# An antibody Fv against a Zunongwangia DUF1697 protein

The starting design was an antibody Fv that sat with both variable domains against a DUF1697 domain-containing protein from Zunongwangia. All structures described here were predicted, and the binding outcomes were computed from them rather than measured.

Target: MKTYIAILKGINVGGHKKIMMADLRKMLCEISYIGEVNTYIQSGNIVFKASEENTDVLENLIQQKIADHYGFEVSTIVLSKENLSSIIDSNPYAEEEIKRLHCCFFKTDPILENRQKLETFDASPDAFTVGNSCMYICCATERYSKSNINNSVAEKILKIECTTRNWKTCTKLLEMLENL

Starting design: VH: EVKLHQSGAELVNPGASVKISCKAPGYTFKFIWAEWVKQRPGHGLEWIGEIDLRSGLTNYNEKFKDKATFTADTSSNTAYMQLSSLTSDDSAVYYCAKNLFQYWGQGTTVTVSS VL: DIELTQSPSSMYASLGERVTITCKASQDVEEALNWFQQKPGKSPKTLIYHADQLMDGVPSRFSGSGSGQDYSLIISSLEFEDMGIYYCLQGFDFSNTFGGGTKLELK

Structure prediction before any mutation:
Amino acid sequence: MKTYIAILKGINVGGHKKIMMADLRKMLCEISYIGEVNTYIQSGNIVFKASEENTDVLENLIQQKIADHYGFEVSTIVLSKENLSSIIDSNPYAEEEIKRLHCCFFKTDPILENRQKLETFDASPDAFTVGNSCMYICCATERYSKSNINNSVAEKILKIECTTRNWKTCTKLLEMLENL
Amino acid sequence: EVKLHQSGAELVNPGASVKISCKAPGYTFKFIWAEWVKQRPGHGLEWIGEIDLRSGLTNYNEKFKDKATFTADTSSNTAYMQLSSLTSDDSAVYYCAKNLFQYWGQGTTVTVSS
Amino acid sequence: DIELTQSPSSMYASLGERVTITCKASQDVEEALNWFQQKPGKSPKTLIYHADQLMDGVPSRFSGSGSGQDYSLIISSLEFEDMGIYYCLQGFDFSNTFGGGTKLELK
Repeated sequence: MKTYIAILKGINVGGHKKIMMADLRKMLCEISYIGEVNTYIQSGNIVFKASEENTDVLENLIQQKIADHYGFEVSTIVLSKENLSSIIDSNPYAEEEIKRLHCCFFKTDPILENRQKLETFDASPDAFTVGNSCMYICCATERYSKSNINNSVAEKILKIECTTRNWKTCTKLLEMLENL
Repeated sequence: EVKLHQSGAELVNPGASVKISCKAPGYTFKFIWAEWVKQRPGHGLEWIGEIDLRSGLTNYNEKFKDKATFTADTSSNTAYMQLSSLTSDDSAVYYCAKNLFQYWGQGTTVTVSS
Repeated sequence: DIELTQSPSSMYASLGERVTITCKASQDVEEALNWFQQKPGKSPKTLIYHADQLMDGVPSRFSGSGSGQDYSLIISSLEFEDMGIYYCLQGFDFSNTFGGGTKLELK
């Protein structure tokens, strides 16, 4: 079995799409291709082993299981350990203050035109770089809520679903993967 | 069982510096975030900060940012903490931890002579 | 920083008694809450991670529960080796925070 993360979009926010992490872990272990499910905080960061190697299939299995169990849809991004490690190692802002750092993960590859539009977006004073299947953000302040570049801006320009996590979360997930 | 191994006890003079090591043995047990914790005699636990061994990114408790300096050697899977300008208030046991504080070192006692 | 308030600060309990120790956070810590046991002269030993996950090798009489701001460590039937000091820690915020500790002594 190989190791993966799954990141869930928009759960446990403002009393909506409520998912108990203990229930989530139990429920996902019922999927025959998935084992050793762990979670990190309540935003839906999942570390797991799977025998299925196609991440699109894993995304669909998790999304369908959540929909069947809870009755609502949750967009899910699955990354292999190797993909997450590559994304983390490629962050051009990795030496900046950790509270300013975020990563916006793309669920699907955007068309080139939309990627180019995002690359030219003026987010000043906030900085960002469009990477491979993600966008790295370095906020001018420690307040992500004040950033001119964020998950919603990326989704609107790219016309795809995106999910953003702070950098501490990204690196803690990789640590969990390395010790699974 | 994974265990973290810390360097031995230190007896040091006021104003000196000391460097404590923390090593995670084994080829498959990777140190990514190393956590550092202080415990003065008869006191509770106090978080000093953390370092990401892959990038060198550090995150200090503001109280300790002028006291502690973290470094790492990724090839030896070893984290280091240097304590500078030592005073009697720095006399404590210092712990390292990893994997969201799931694994702890045995502790390193630092005694600052008066 | 997120403050963690442990209750009680100390307690006496009898062998076989059910013991509950609480940890209240000043804000939601999203279940990023660990429990540790520390015996005199020893390093902390992790009992519970992520609020309710029992570490391997920890006796099943230990359990954790809670969410949001309110967390508990439970010992279902106290044994002699359970004496010591118990700490909670939140790992949610950028600055991690320990609770003040709960000293558990035999009655």

Residues are numbered sequentially along each chain; binder residues carry VH or VL, and unmarked residues belong to the target. VH lay mainly along the target's C-terminal helix, from Thr171 to Asn179, and also reached Asp89 and Ile98. VL covered the stretch from Thr39 to Gln42, with further contacts around Arg25 and Lys168.

## The C-terminal helix and its flanks

The first round combined VH R54N with VL D28E. VH Arg54 formed a salt bridge with Asp89, hydrogen-bonded to Ser85 and rested against Leu174, whereas VL Asp28 only grazed Gln42. After these substitutions, the binder was predicted to bind far more loosely. No reliable pose emerged. Loss of the long, charged arginine was a plausible cause, although the two changes were not separated.

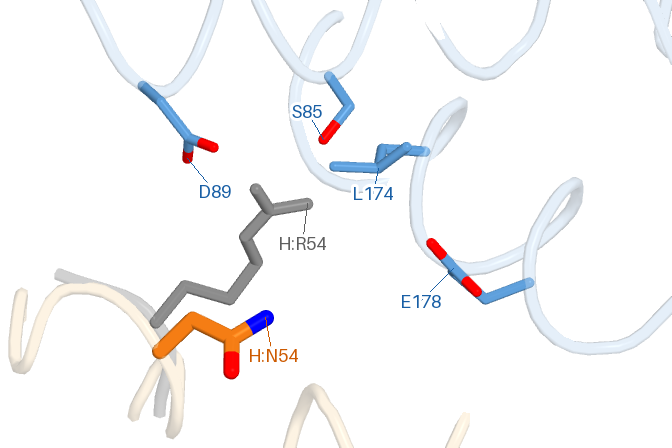
VH R54N laid onto the parent's pose, with the old side chain in gray, the new one in orange, and target Ser85, Asp89, Leu174 and Glu178 in blue. Dashes in these pictures mark polar contacts in a single prediction; some don't hold up in repeat predictions, and the text doesn't count them.

Round two made VH F29S, replacing a phenylalanine that leaned on Asn179. Predicted binding worsened. The variant could not be placed with confidence, but serine presumably supplied less packing than the ring had.

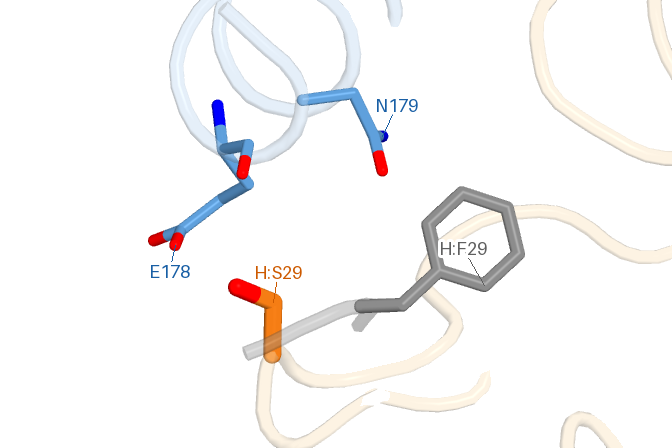
VH F29S overlaid on the parent's pose, beside target Glu178 and Asn179.

Round three introduced VH I32L, where isoleucine nestled against Leu174, Glu175 and Glu178. The modelled interaction lost much of the parent's strength, and its geometry was uncertain. Because leucine matches isoleucine in size and hydrophobicity, the position of the branch probably mattered.

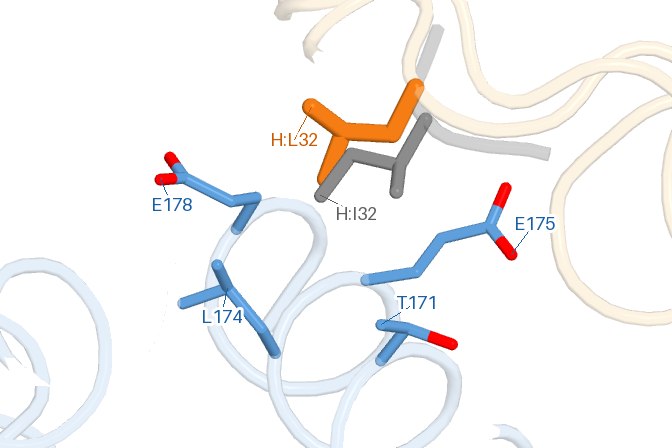
VH I32L with target Thr171, Leu174, Glu175 and Glu178.

Round four tested VL E30Y. The glutamate lay against Ile41 and Gln42 and hydrogen-bonded to the backbone of the latter. Computed affinity fell sharply. There was no dependable structure to inspect, though a bulky ring may have been hard to accommodate so near the target backbone.

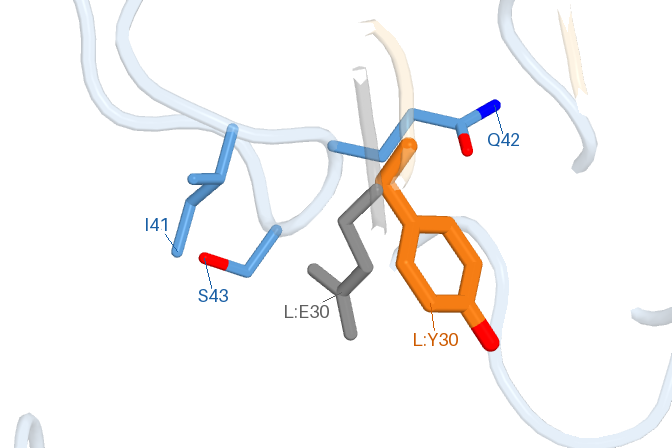
VL E30Y with target Ile41, Gln42 and Ser43.

Round five made VH I32H, again replacing the isoleucine against Leu174, Glu175 and Glu178. The substitution appeared strongly unfavorable to predicted binding and yielded no trustworthy pose. Together with the leucine result, this suggested a preference for a β-branched, nonpolar side chain.

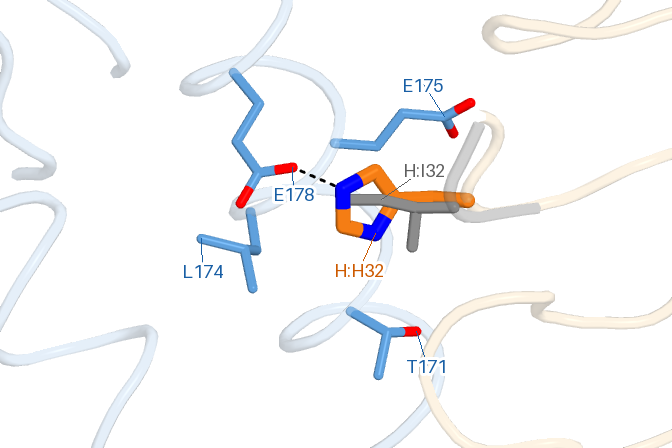
VH I32H with target Thr171, Leu174, Glu175 and Glu178.

## The surface around Ile98, Lys168 and Lys172

Round six paired VH L57F with VH L100E. VH Leu57 touched Ile98, while VH Leu100 sat among Tyr40, Lys172 and Met176. With both substitutions, the binder was expected to bind more loosely. Its placement was unresolved. Burying a carboxylate beside tyrosine and methionine could have been costly even with a lysine nearby, but the phenylalanine may also have contributed.

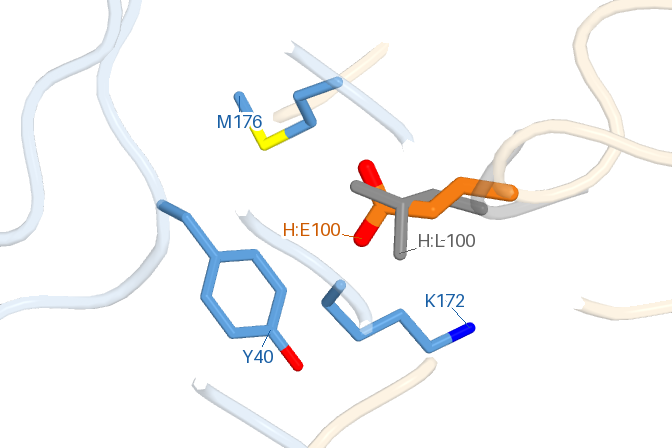
VH L100E with target Tyr40, Lys172 and Met176.

Round seven combined VH W33Q and VH E50Y. VH Trp33 contacted Ile98, Thr171, Lys172 and Glu175, hydrogen-bonding to Thr171 and, through its backbone, to Glu175; VH Glu50 formed a salt bridge with Lys172. Predicted binding worsened greatly, and no convincing complex was obtained. The pair removed both a broad aromatic surface and a complementary charge, and either loss might have been responsible.

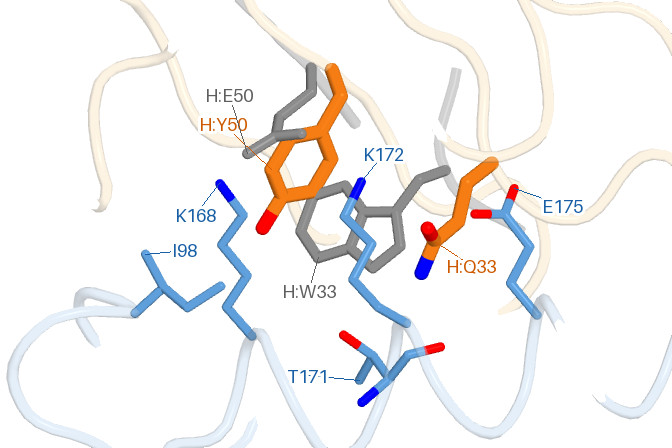
VH W33Q and VH E50Y overlaid on the parent's pose, with target Ile98, Lys168, Thr171, Lys172 and Glu175.

Round eight made VL F94Q, at a ring that met Ile98, Lys99, Asn166 and Lys168. The modelled interaction was far weaker than the parent's. New contacts could not be assigned, but glutamine was probably a poor partner for the isoleucine and the aliphatic stems of the lysines.

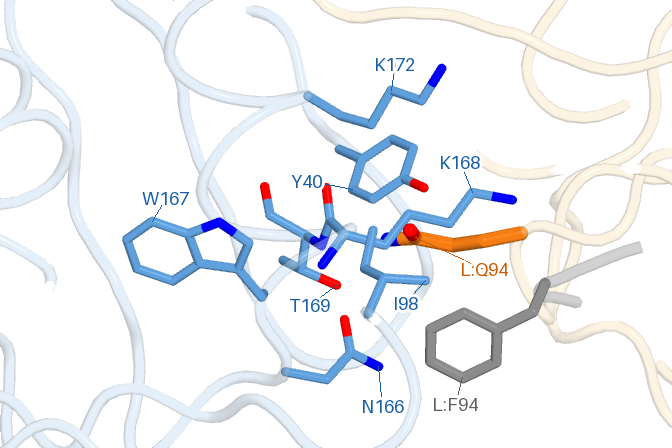
VL F94Q overlaid on the parent's pose, with target residues including Ile98, Asn166 and Lys168.

## The helix end and the loop at Ser43

Round nine joined VH F29S to VH N99L. Both original residues touched Asn179, and the backbone of VH Asn99 hydrogen-bonded to Glu175. Computed affinity improved, and the double variant became the parent. VH Leu99 packed against Glu175, Met176 and Asn179, while VH Ser29 merely brushed Glu178 and Asn179. VH Glu50 gained a salt bridge with Lys168, although some contacts were lost, including the hydrogen bond from VH Lys98 to Asn179. Since VH F29S alone had been unfavorable, the leucine probably supplied the gain through nonpolar packing, though it was never tested without the serine.

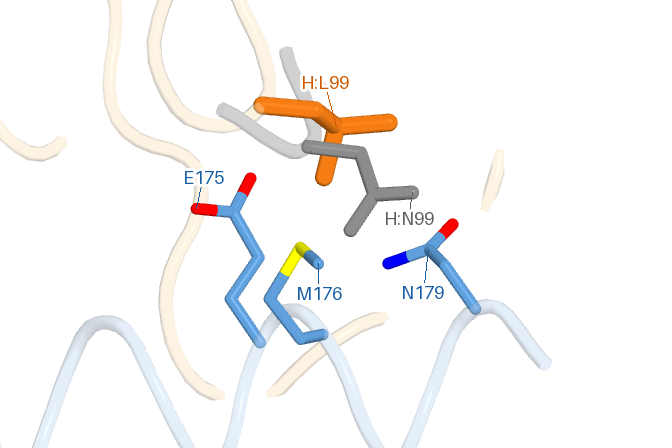
VH N99L with target Glu175, Met176 and Asn179.

Round ten introduced VL E30Q. In this parent, the glutamate shared a backbone-to-backbone hydrogen bond with Ser43. The substitution appeared favorable to predicted binding and was carried forward. VL Gln30 kept that bond and added another from its backbone to Ser43, while VL His50 switched its hydrogen bond from the Ile41 backbone to Thr39. Glutamine, unlike tyrosine, removed the charge while preserving the shape, which may have let the loop settle more comfortably.

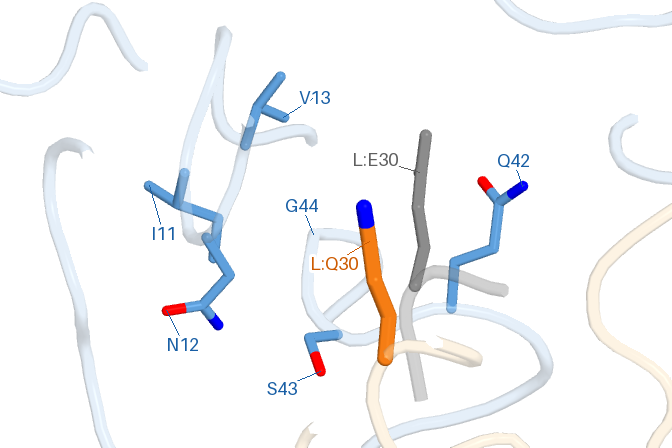
VL E30Q with target residues including Gln42, Ser43 and Gly44.

Round eleven tested VH Y27R, at a tyrosine that now hydrogen-bonded to Glu175 and lay against Asn179. After this substitution, the binder was predicted to bind more loosely, so the parent was retained. The arginine found no stable partner and the pose shifted: VH Ile32 gained contacts on the helix, but VH Lys30 lost a salt bridge with Asp89. The tyrosine had probably helped to support that parent's orientation.

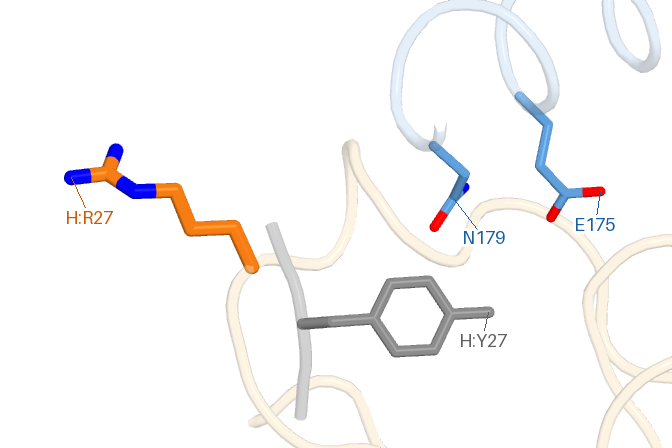
VH Y27R with target Glu175 and Asn179.

## The surface beneath CDR-H2

Round twelve made VH N59H, replacing an asparagine that rested on Ile98. Predicted binding worsened greatly, and the substitution was discarded. The histidine instead packed against Lys99 and hydrogen-bonded to it, while VL Gln30 lost a backbone hydrogen bond to Ser43. These modest changes did not explain so large a loss.

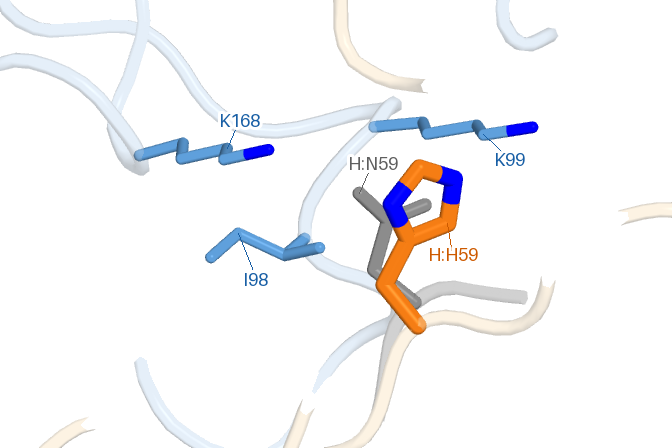
VH N59H with target Ile98, Lys99 and Lys168.

Round thirteen introduced VH D52F, at an aspartate with no persistent target contact. The modelled interaction gained greatly in strength, and this variant became the parent. The ring packed against Ile88 and Thr171, and the pose shifted. VH Lys30 moved from Asp89 to Glu178 and Asn179, and VH Tyr27 left Glu175 and Asn179, suggesting that its role depended on the pose. The likely benefit came from exchanging an unpaired charge near the acidic Asp89 for a ring that covered nonpolar surface.

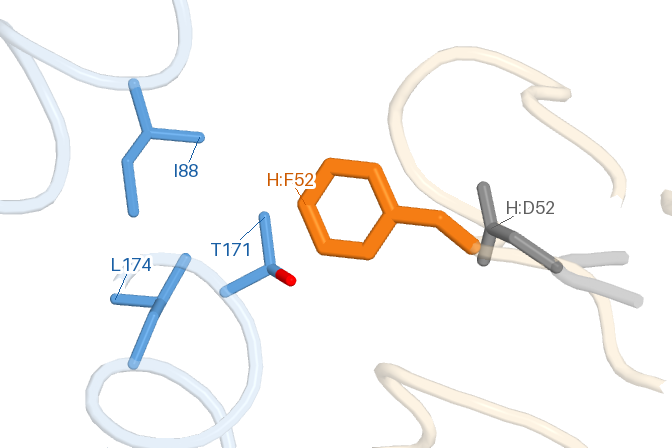
VH D52F with target Ile88, Thr171 and Leu174.

## Contacts at Ile41 and Glu178

Round fourteen tested VL A32G, where alanine only skimmed Ile41. Computed affinity was roughly maintained, and the parent was kept. Glycine made similarly faint contact, with small rearrangements around Gln42, so the methyl group apparently contributed little.

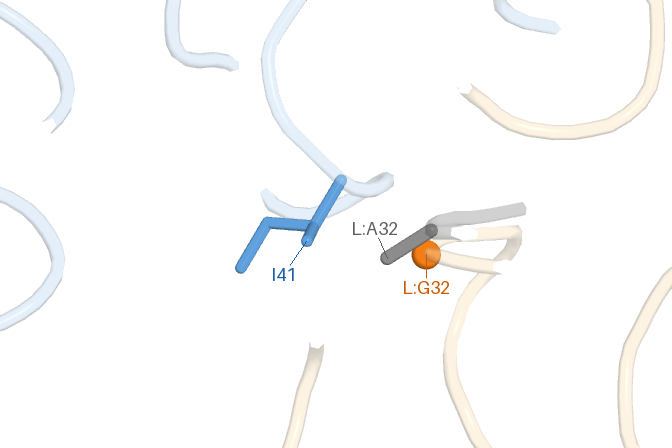
VL A32G with target Ile41.

Round fifteen made VH K30T. The lysine lay against Glu178 and hydrogen-bonded through its backbone to Asn179. The substitution seemed inconsequential for predicted binding and was not adopted. Threonine reproduced both contacts, which implied that neither required a long, charged side chain.

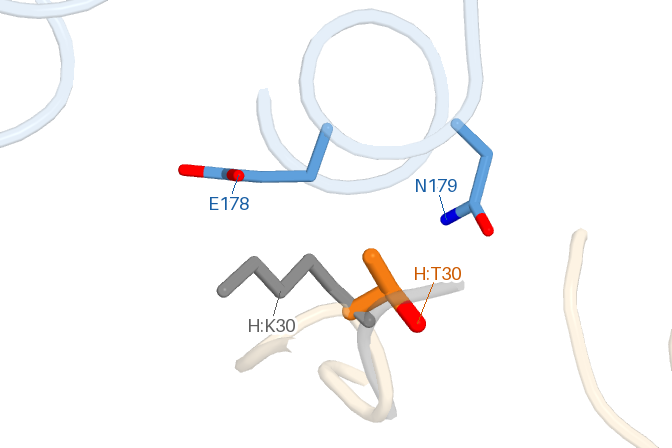
VH K30T with target Glu178 and Asn179.

## The interface as a whole

The best design arose in round thirteen and carried VH F29S, VH D52F, VH N99L and VL E30Q. It was predicted to bind far better than the starting design, with a confidently modelled interface.

Final design: VH: EVKLHQSGAELVNPGASVKISCKAPGYTSKFIWAEWVKQRPGHGLEWIGEIFLRSGLTNYNEKFKDKATFTADTSSNTAYMQLSSLTSDDSAVYYCAKLLFQYWGQGTTVTVSS VL: DIELTQSPSSMYASLGERVTITCKASQDVQEALNWFQQKPGKSPKTLIYHADQLMDGVPSRFSGSGSGQDYSLIISSLEFEDMGIYYCLQGFDFSNTFGGGTKLELK

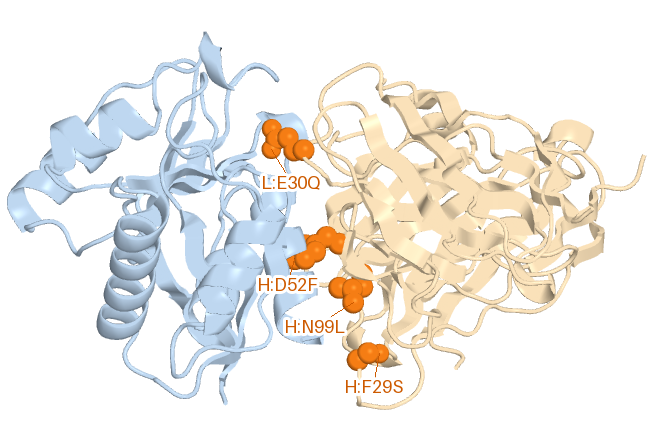
The whole final complex, with the target in pale blue, the binder in pale orange and the side chains that differ from the start as orange spheres.

Overall, the predictions favored closely fitted hydrophobic side chains along the C-terminal helix: isoleucine at VH 32, phenylalanine at VH 52 and leucine at VH 99, the last in company with VH Ser29. They also favored an aromatic ring at VL 94, asparagine over histidine at VH 59, and a slender, neutral amide at VL 30. VH Trp33 and VH Leu100 completed the packing, while salt bridges joined VH Glu35 and VH Glu50 to Lys172, VH Arg54 to Asp89 and Glu178, and VL Asp52 to Arg25. Support for keeping this latter group came only from modelled contacts or paired substitutions.

The predictions argued against reshaping VH Ile32, even conservatively, placing a bulky ring at VL 30, or exchanging contacting aromatics for polar residues without a compensating change. They left more latitude at VH 30 and VL 32, where smaller residues served about equally well.